Interviewer: What is the target, and where does the binder sit?

Designer: It is a bacterial metal-binding protein. The site combines helices, loops and a stretch of strand, with hydrophobic side chains among polar and charged ones.

Interviewer: The target sequence is: MPDQLEKIKEIALDCGFSHTGILNVDTIKVRTEVRDACAVNKCGIYNKKWSCPPGCGTLDECEARIRKFKWGILVQTTGILEDSLDYETMEQTGKDHGQHMQAFAEKIRKLYPSSMVMGSGGCRICETCAFPDEPCRFPQEMNSSMEAYGLLVSDVCQDNKLPYYYGNGTLTYTGCVLLE

The starting minibinder, 73 residues long, is: QNYNSKNIVYIIFRFGDEVEEVVVPKEDFLDGLALYIDEADSITVYYAGRVVGLSLFLRQRYKAAIEYQREHQ

Co-folded model of the target and the binder:
């Protein structure tokens, strides 16, 4: 498996990601406090998409899906900010990360049909999500965020020897794929 | 209050029904944010005519920046 993971890291870099790392699923801890923060954050998509709580399942169900895997790849998109208040670049970096994740997920699903993809922010496939009245229209393409699954991204990065923050004037979005 | 200044940042911390306003020069933004980033229920930033409520994602990233700044003084 490790040789295959190194090849997948190269695929990720070709999709435009700034950094990659190997993810050992055994290091992942699902955290109630992250799920609770999602509910309070009022980011506008809680309880409005299949990719977000509660539509993405209970924390136990989310953990059970993650534990089917042993290895994965962390992927990151880092933006260069003019300063700590450069919200326009922060938003653009998030959009870039989403585009990289989409391209990467397409390649990974062809190679690993049983893979699991977790991005940043809510699913962006449909203009208007079918939640809650109808099932997800694209269940094999829909991606939840790492935070929706109760993962604290900074801990996941640290526990896998990948930086979460790349220094002054930067902002980094993180996602992953889990492989069988 | 005039939140249009490009040199001043207003940081509004909410603790339940109580509000604390921290006003700092732009270059001290992370220092000002660090005062209550771990305690506040919500945080709103006013700068150069813009109003931004800090999401969980943005709070986490600012916390990392504050820690980095402290480690590399």
């Amino acid at each position: 498996m490790p040789d295959q993971l190194e090849k997948i890291k190269e695929i990720a870099l070709d999709c435009g990601f700034s950094h990659t790392g190997i993810l050992n699923v055994d290091t992942i801890k699902v955290r109630t406090e992250v799920r609770d923060a999602c509910a309070v954050n009022k980011c506008g998509i809680y309880n409005k998409k299949w990719s977000c709580p509660p539509g993405c399942g209970t924390l136990d169900e989310c953990e059970a899906r993650i534990r089917k895997f042993k290895w994965g790849i962390l992927v990151q998109t880092t933006g260069i900010l003019e300063d700590s208040l450069d919200y326009e670049t922060m938003e653009q970096t998030g959009k870039d990360h989403g585009q990289h994740m989409q391209a990467f997920a397409e390649k990974i699903r062809k190679l690993y049909p049983s893979s699991m993809v977790m991005g940043s922010g809510g699913c962006r496939i449909c203009e208007t999500c079918a939640f809650p009245d109808e099932p997800c229209r694209f269940p094999q393409e829909m991606n939840s965020s790492m935070e929706a699954y109760g993962l604290l991204v900074s801990d996941v990065c640290q526990d896998n020897k990948l930086p979460y923050y790349y220094g002054n004037g930067t902002l980094t979005y993180t996602g992953c794929v889990l492989l069988e | 209050q005039n939140y249009n200044s490009k040199n001043i940042v207003y940081i509004i911390f909410r603790f339940g029904d109580e509000v604390e306003e921290v006003v700092v020069p732009k270059e001290d933004f992370l220092d000002g944010l660090a005062l209550y980033i771990d305690e506040a229920d919500s945080i709103t930033v006013y700068y150069a005519g813009r109003v931004v409520g800090l999401s969980l994602f943005l709070r986490q990233r600012y916390k990392a920046a504050i820690e980095y700044q402290r480690e590399h003084q």

How do they meet?

Designer: Largely through the binder's second helix, which lies against target residues including Tyr164, Tyr165 and Leu171. All structures and outcomes here are computed predictions, not measurements. Each mutant is made from, and compared with, the best design so far, called the baseline.

Interviewer: Binder Gln60, in that helix, only grazes target Glu147, Leu152 and Tyr164. What does Gln60Glu do?

Designer: Predicted binding is improved, and this mutant becomes the baseline. Glu60 settles against target Leu152 and Tyr164 and hydrogen-bonds to Ser154, although binder Tyr62 loses contact with target Met90. A carboxylate is a strong acceptor for a serine hydroxyl, which may explain the gain.

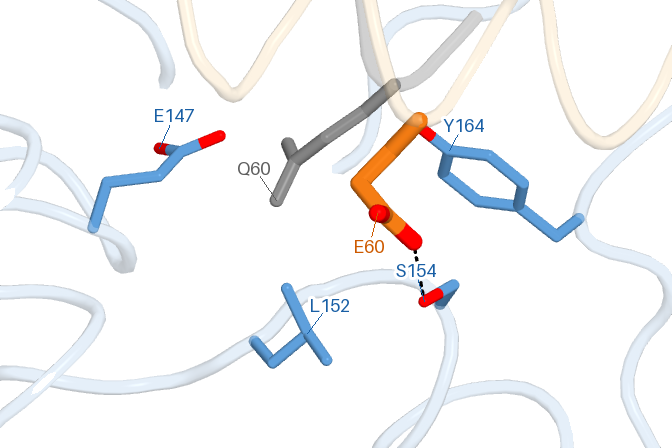
Gln60Glu near target Glu147, Leu152, Ser154 and Tyr164, with the old side chain gray, the new one orange and target residues blue. The close-ups each come from a single predicted structure, whose polar contacts are dashed; the text goes by what most predictions agree on, which may be fewer bonds.

Interviewer: What about Leu54Asp, in a binder loop where the leucine just brushes target Lys42?

Designer: It is disfavored by the calculation. Asp54 forms a salt bridge with that lysine, but binder Arg59 now lies near the same positive charge. Repulsion, or the cost of stripping water from the aspartate, may outweigh the new pairing.

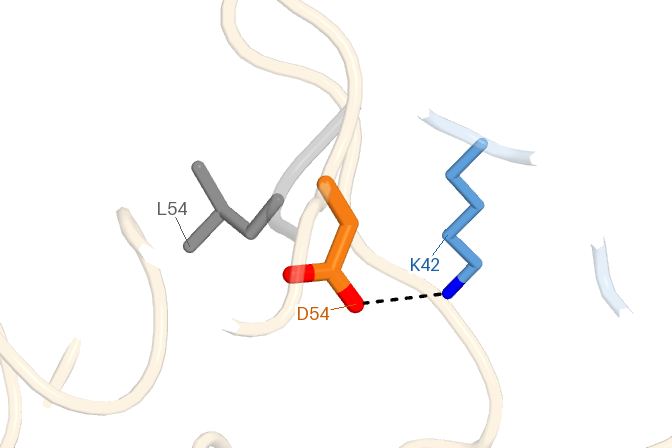
Leu54Asp beside target Lys42.

Interviewer: Arg61, in the binder's second helix, rests against target Leu171. How does Arg61Leu fare?

Designer: Predicted affinity decreases sharply. No reliable binding arrangement emerges, so there are no new contacts to interpret. In the starting design, the arginine hydrogen-bonds to the backbone of target Thr172, which suggests that this spot needs a polar group that leucine lacks.

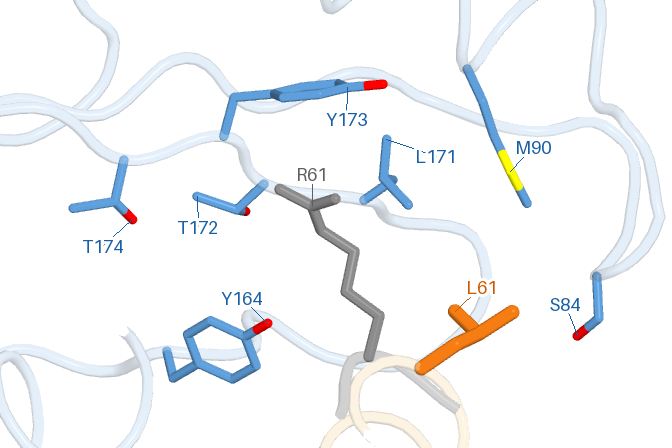
Arg61Leu laid onto the baseline pose, near target Tyr164, Leu171 and Thr172.

Interviewer: In the same helix, Phe57 lies against target Tyr173. What happens with Phe57Tyr?

Designer: That mutant is inferior by the score, so phenylalanine stays. The tyrosine contacts target Glu147 instead, and binder Arg50 loses its contact with target Tyr87. The added hydroxyl plausibly fits poorly where the plain ring sits, costing an aromatic contact.

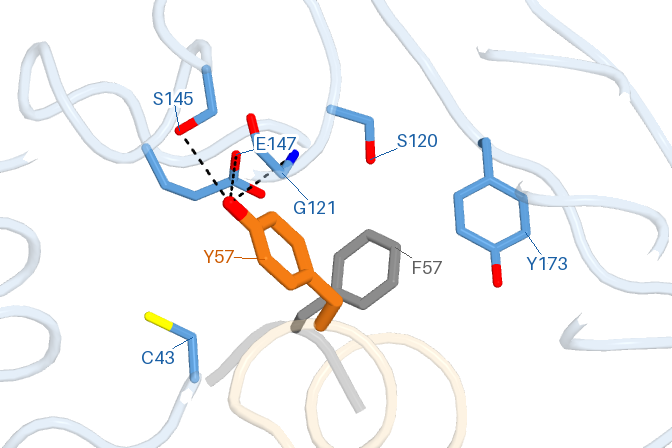
Phe57Tyr among target residues including Gly121, Glu147 and Tyr173.

Interviewer: Binder Tyr62, also in that helix, touches target Ser84 and hydrogen-bonds to its backbone and to target Tyr87. What does Tyr62Gln give?

Designer: Predicted binding is reduced. Glutamine keeps both hydrogen bonds but leans on target Tyr87 instead of Ser84. Some contacts appear elsewhere, while others go, including binder Phe57 with target Tyr173 and binder Glu60 with target Leu152. The ring's bulk seems to matter beyond the hydrogen bonds.

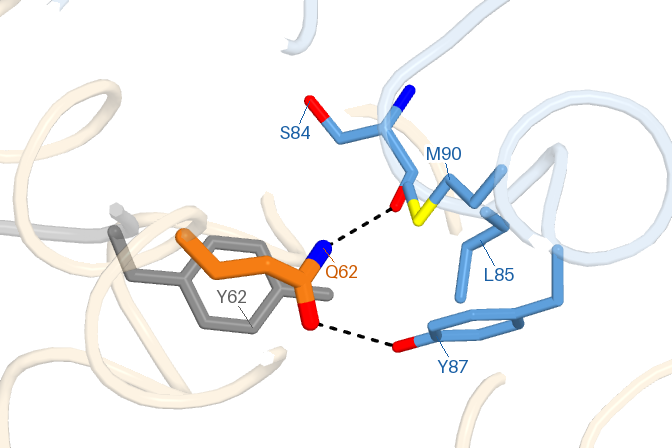
Tyr62Gln with target Ser84, Leu85, Tyr87 and Met90.

Interviewer: And Val52Met, where a valine in the binder's fourth strand meets target Tyr87?

Designer: Predicted binding is essentially unchanged, and the baseline keeps valine. Methionine meets the same ring, while binder Tyr62 loses its hydrogen bond to that residue. The longer side chain finds no additional partner, which may be why it adds nothing.

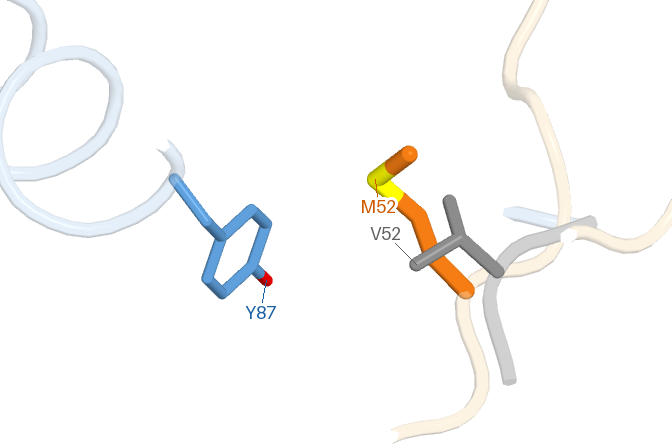
Val52Met next to target Tyr87.

Interviewer: Phe29, in the binder's first helix, sits against target Ser84 and Leu85. How does Phe29Tyr compare?

Designer: Predicted affinity decreases. Tyr29 keeps those contacts and adds a hydrogen bond to target Tyr87, but binder Tyr62 loses its own bond there. Binder Glu60 also lets go of target Ser154 and Tyr164. The new bond apparently comes at the expense of existing interactions.

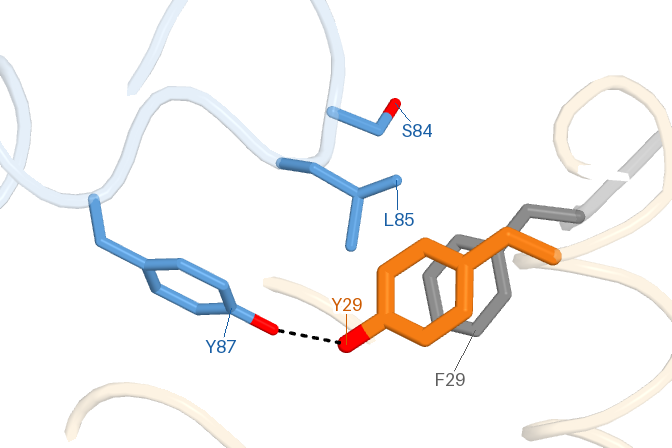
Phe29Tyr alongside target Ser84, Leu85 and Tyr87.

Interviewer: Back at binder Arg61, against target Leu171, what does Arg61Pro do?

Designer: It is strongly disfavored by the calculation, and the binder cannot be placed with confidence. Proline offers no polar side chain and lacks the backbone amide hydrogen that a helix uses, so it could disturb both interface and fold.

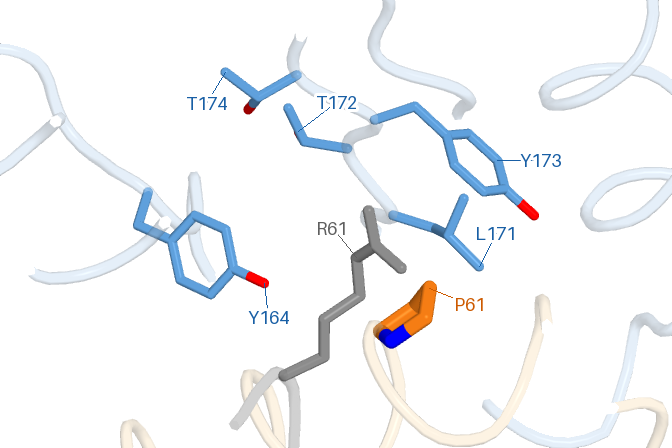
Arg61Pro near target Tyr164, Leu171, Thr172 and Tyr173.

Interviewer: And Arg61Met, replacing that same arginine beside target Leu171?

Designer: Predicted binding is greatly reduced, again without a trustworthy pose. Methionine is long, flexible and comfortable in helices, so those properties seem insufficient. Like leucine, it is a poor hydrogen-bonding partner.

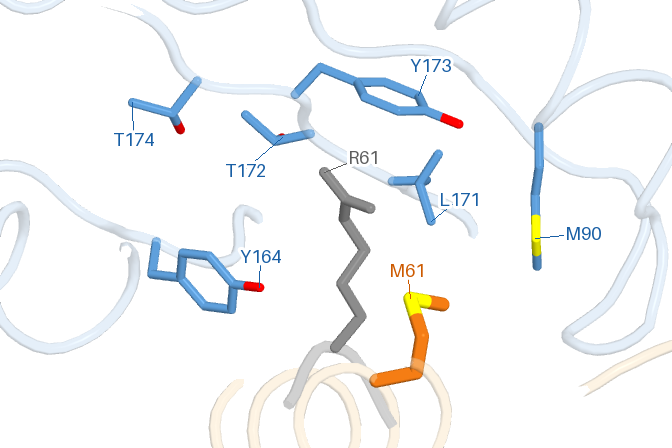
Arg61Met laid onto the baseline pose, near target Met90, Tyr164, Leu171 and Thr172.

Interviewer: What about Tyr62Glu, at the binder tyrosine that bonds to target Ser84 and Tyr87?

Designer: It is far inferior by the score. With no dependable pose, contacts cannot explain this. One possibility is that it compounds the loss of the ring by putting a negative charge near the target's acidic Asp83 and Glu88.

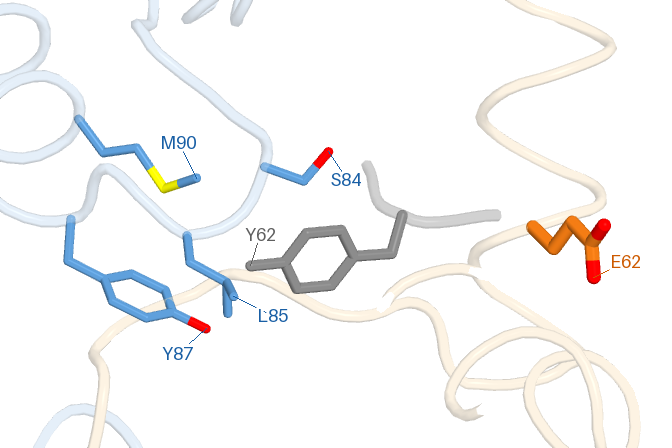
Tyr62Glu laid onto the baseline pose, with target Ser84, Leu85, Tyr87 and Met90.

Interviewer: Ser42, in the binder's third strand, hardly reaches the target's Lys42. What comes of Ser42Asp?

Designer: Predicted affinity increases, and the mutation joins Gln60Glu in the baseline. Asp42 makes a salt bridge with the lysine, and binder Arg61 gains a hydrogen bond to target Ser84. Unlike Leu54Asp, this pairing brings no new like charge near the lysine, which may account for the difference.

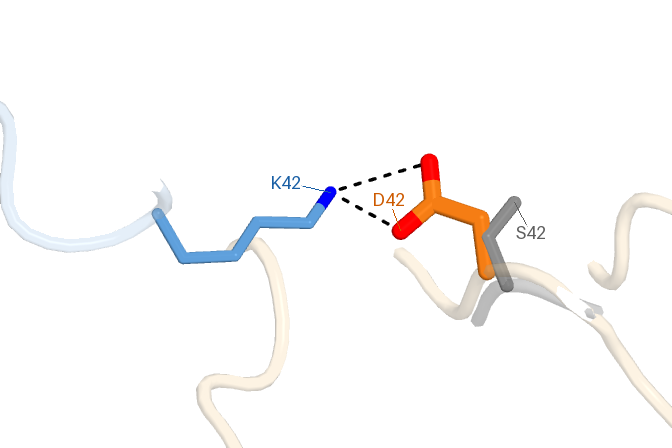
Binder mutation Ser42Asp beside target Lys42.

Interviewer: Binder Arg61 now touches target Leu171 and hydrogen-bonds to target Ser84 and the Thr170 backbone. How does Arg61Gln fare?

Designer: It is favored by the calculation and is carried forward. Gln61 nestles against target Tyr164, Leu171 and Thr172, hydrogen-bonding to the backbones of Tyr164 and Thr172 and to the Tyr164 side chain. Binder Leu30, Phe57 and Tyr62 also gain contacts. An amide both donates and accepts hydrogen bonds, so I infer that this position needs that polar chemistry rather than a positive charge.

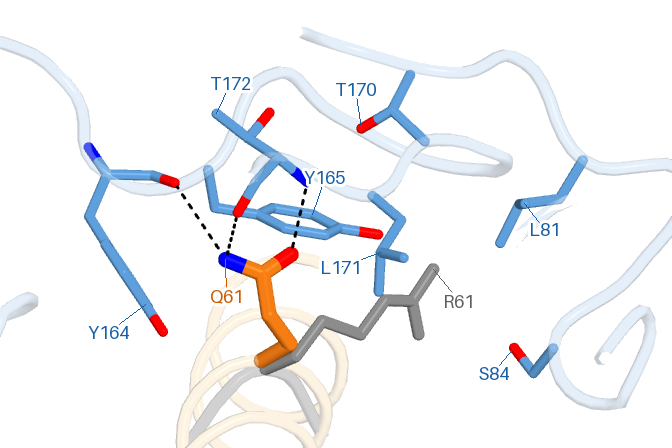
Arg61Gln among target Ser84, Tyr164, Thr170, Leu171 and Thr172.

Interviewer: Ser55, in a binder loop, skims target Lys42. What does Ser55Asp do?

Designer: It is about level by the score, so serine stays. Asp55 makes only glancing contact with target Lys42 and Cys43, with no salt bridge. Merely placing an acid near a lysine appears not to be enough.

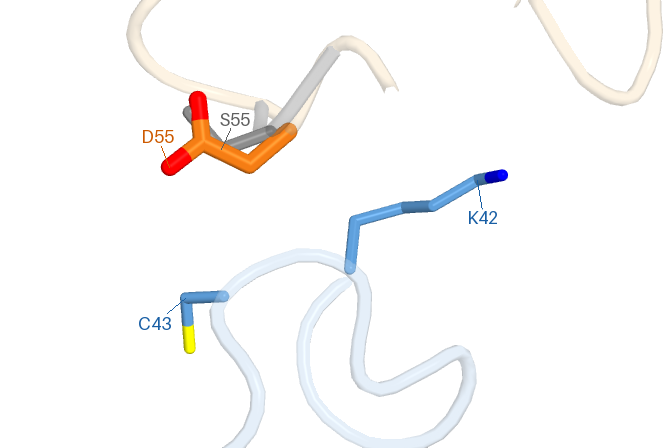
Ser55Asp near target Lys42 and Cys43.

Interviewer: And Tyr47Asn, where a tyrosine in the binder's third strand leans on target Leu85?

Designer: Predicted affinity stays about the same, and the mutation is not kept. Asn47 still reaches that leucine. Binder Arg50 and Leu58 gain contacts, while Leu30 loses its contact and Gln61 and Tyr62 give up some hydrogen bonding. These shifts may roughly cancel.

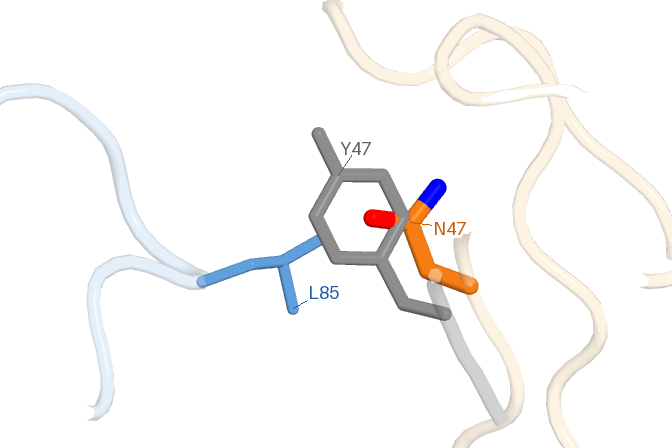
Tyr47Asn next to target Leu85.

Interviewer: Ile8, in the binder's first strand, has no consistent contact with the target. What about Ile8Thr?

Designer: Predicted binding is effectively unchanged, and isoleucine remains. Threonine finds no lasting partner either, as expected for a position away from the interface.

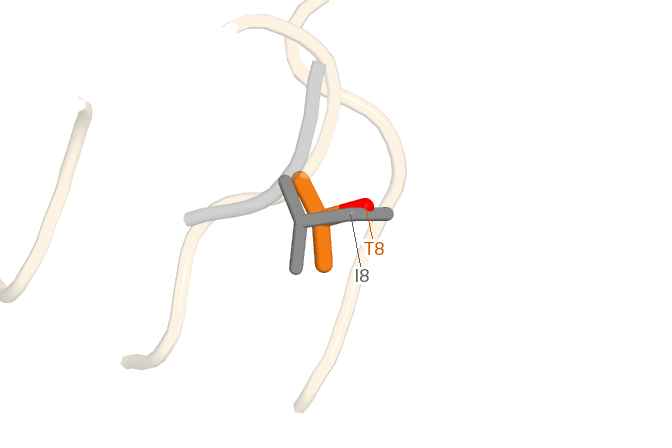
Ile8Thr, with no target residue close enough to draw.

Interviewer: Ala65, in the binder's second helix, touches target Tyr165. How does Ala65Trp compare?

Designer: It is neither favored nor disfavored by the calculation, so alanine stays. Tryptophan spreads over target Leu81, Ser84, Tyr165, Asn168 and Gly169 and hydrogen-bonds to Asn168. However, binder Gln61 loses its bond to the backbone of target Tyr164, perhaps offsetting the added surface.

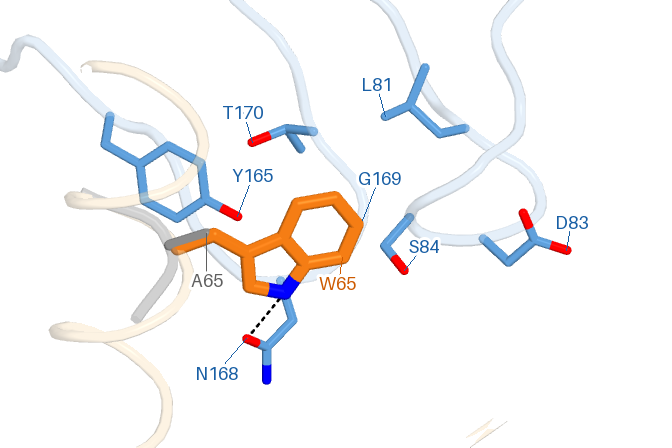
Ala65Trp among target Leu81, Ser84, Tyr165, Asn168 and Gly169.

Interviewer: Which design ranks highest overall?

Designer: The one combining Ser42Asp, Gln60Glu and Arg61Gln. It is far superior to the start by the score, and its interface is confidently predicted.

Its sequence is: QNYNSKNIVYIIFRFGDEVEEVVVPKEDFLDGLALYIDEADDITVYYAGRVVGLSLFLREQYKAAIEYQREHQ

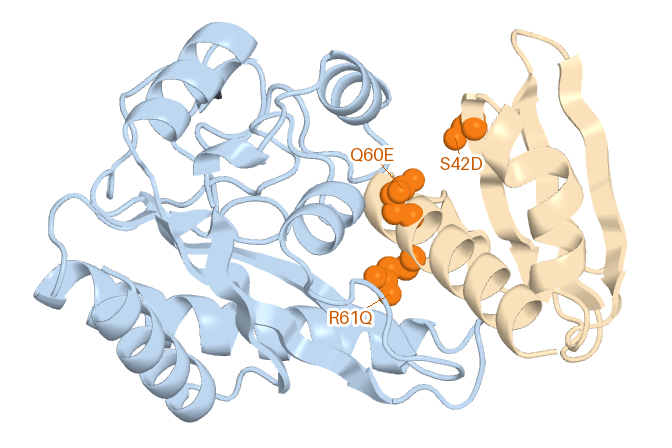
The final complex, with the target pale blue, the binder pale orange and side chains that differ from the start as orange spheres.

Interviewer: What does this target want from a binder?

Designer: The predictions favor a second helix that mixes well-placed hydrogen bonds with aromatic packing. That means glutamate at binder position 60 for target Ser154, glutamine at 61 for target Tyr164 and Thr172, phenylalanine at 57 against target Tyr173, and tyrosine at 62 between target Ser84 and Tyr87. Outside that helix, they favor phenylalanine at binder position 29 against target Ser84 and Leu85, and aspartate at 42 paired with target Lys42.

They disfavor nonpolar side chains or proline at binder position 61, loss of the ring at 62, added hydroxyls at 29 and 57, and aspartate at 54. Positions 8, 47, 52, 55 and 65 tolerate the mutations tried without benefiting. Throughout, a new contact has to be weighed against those it displaces.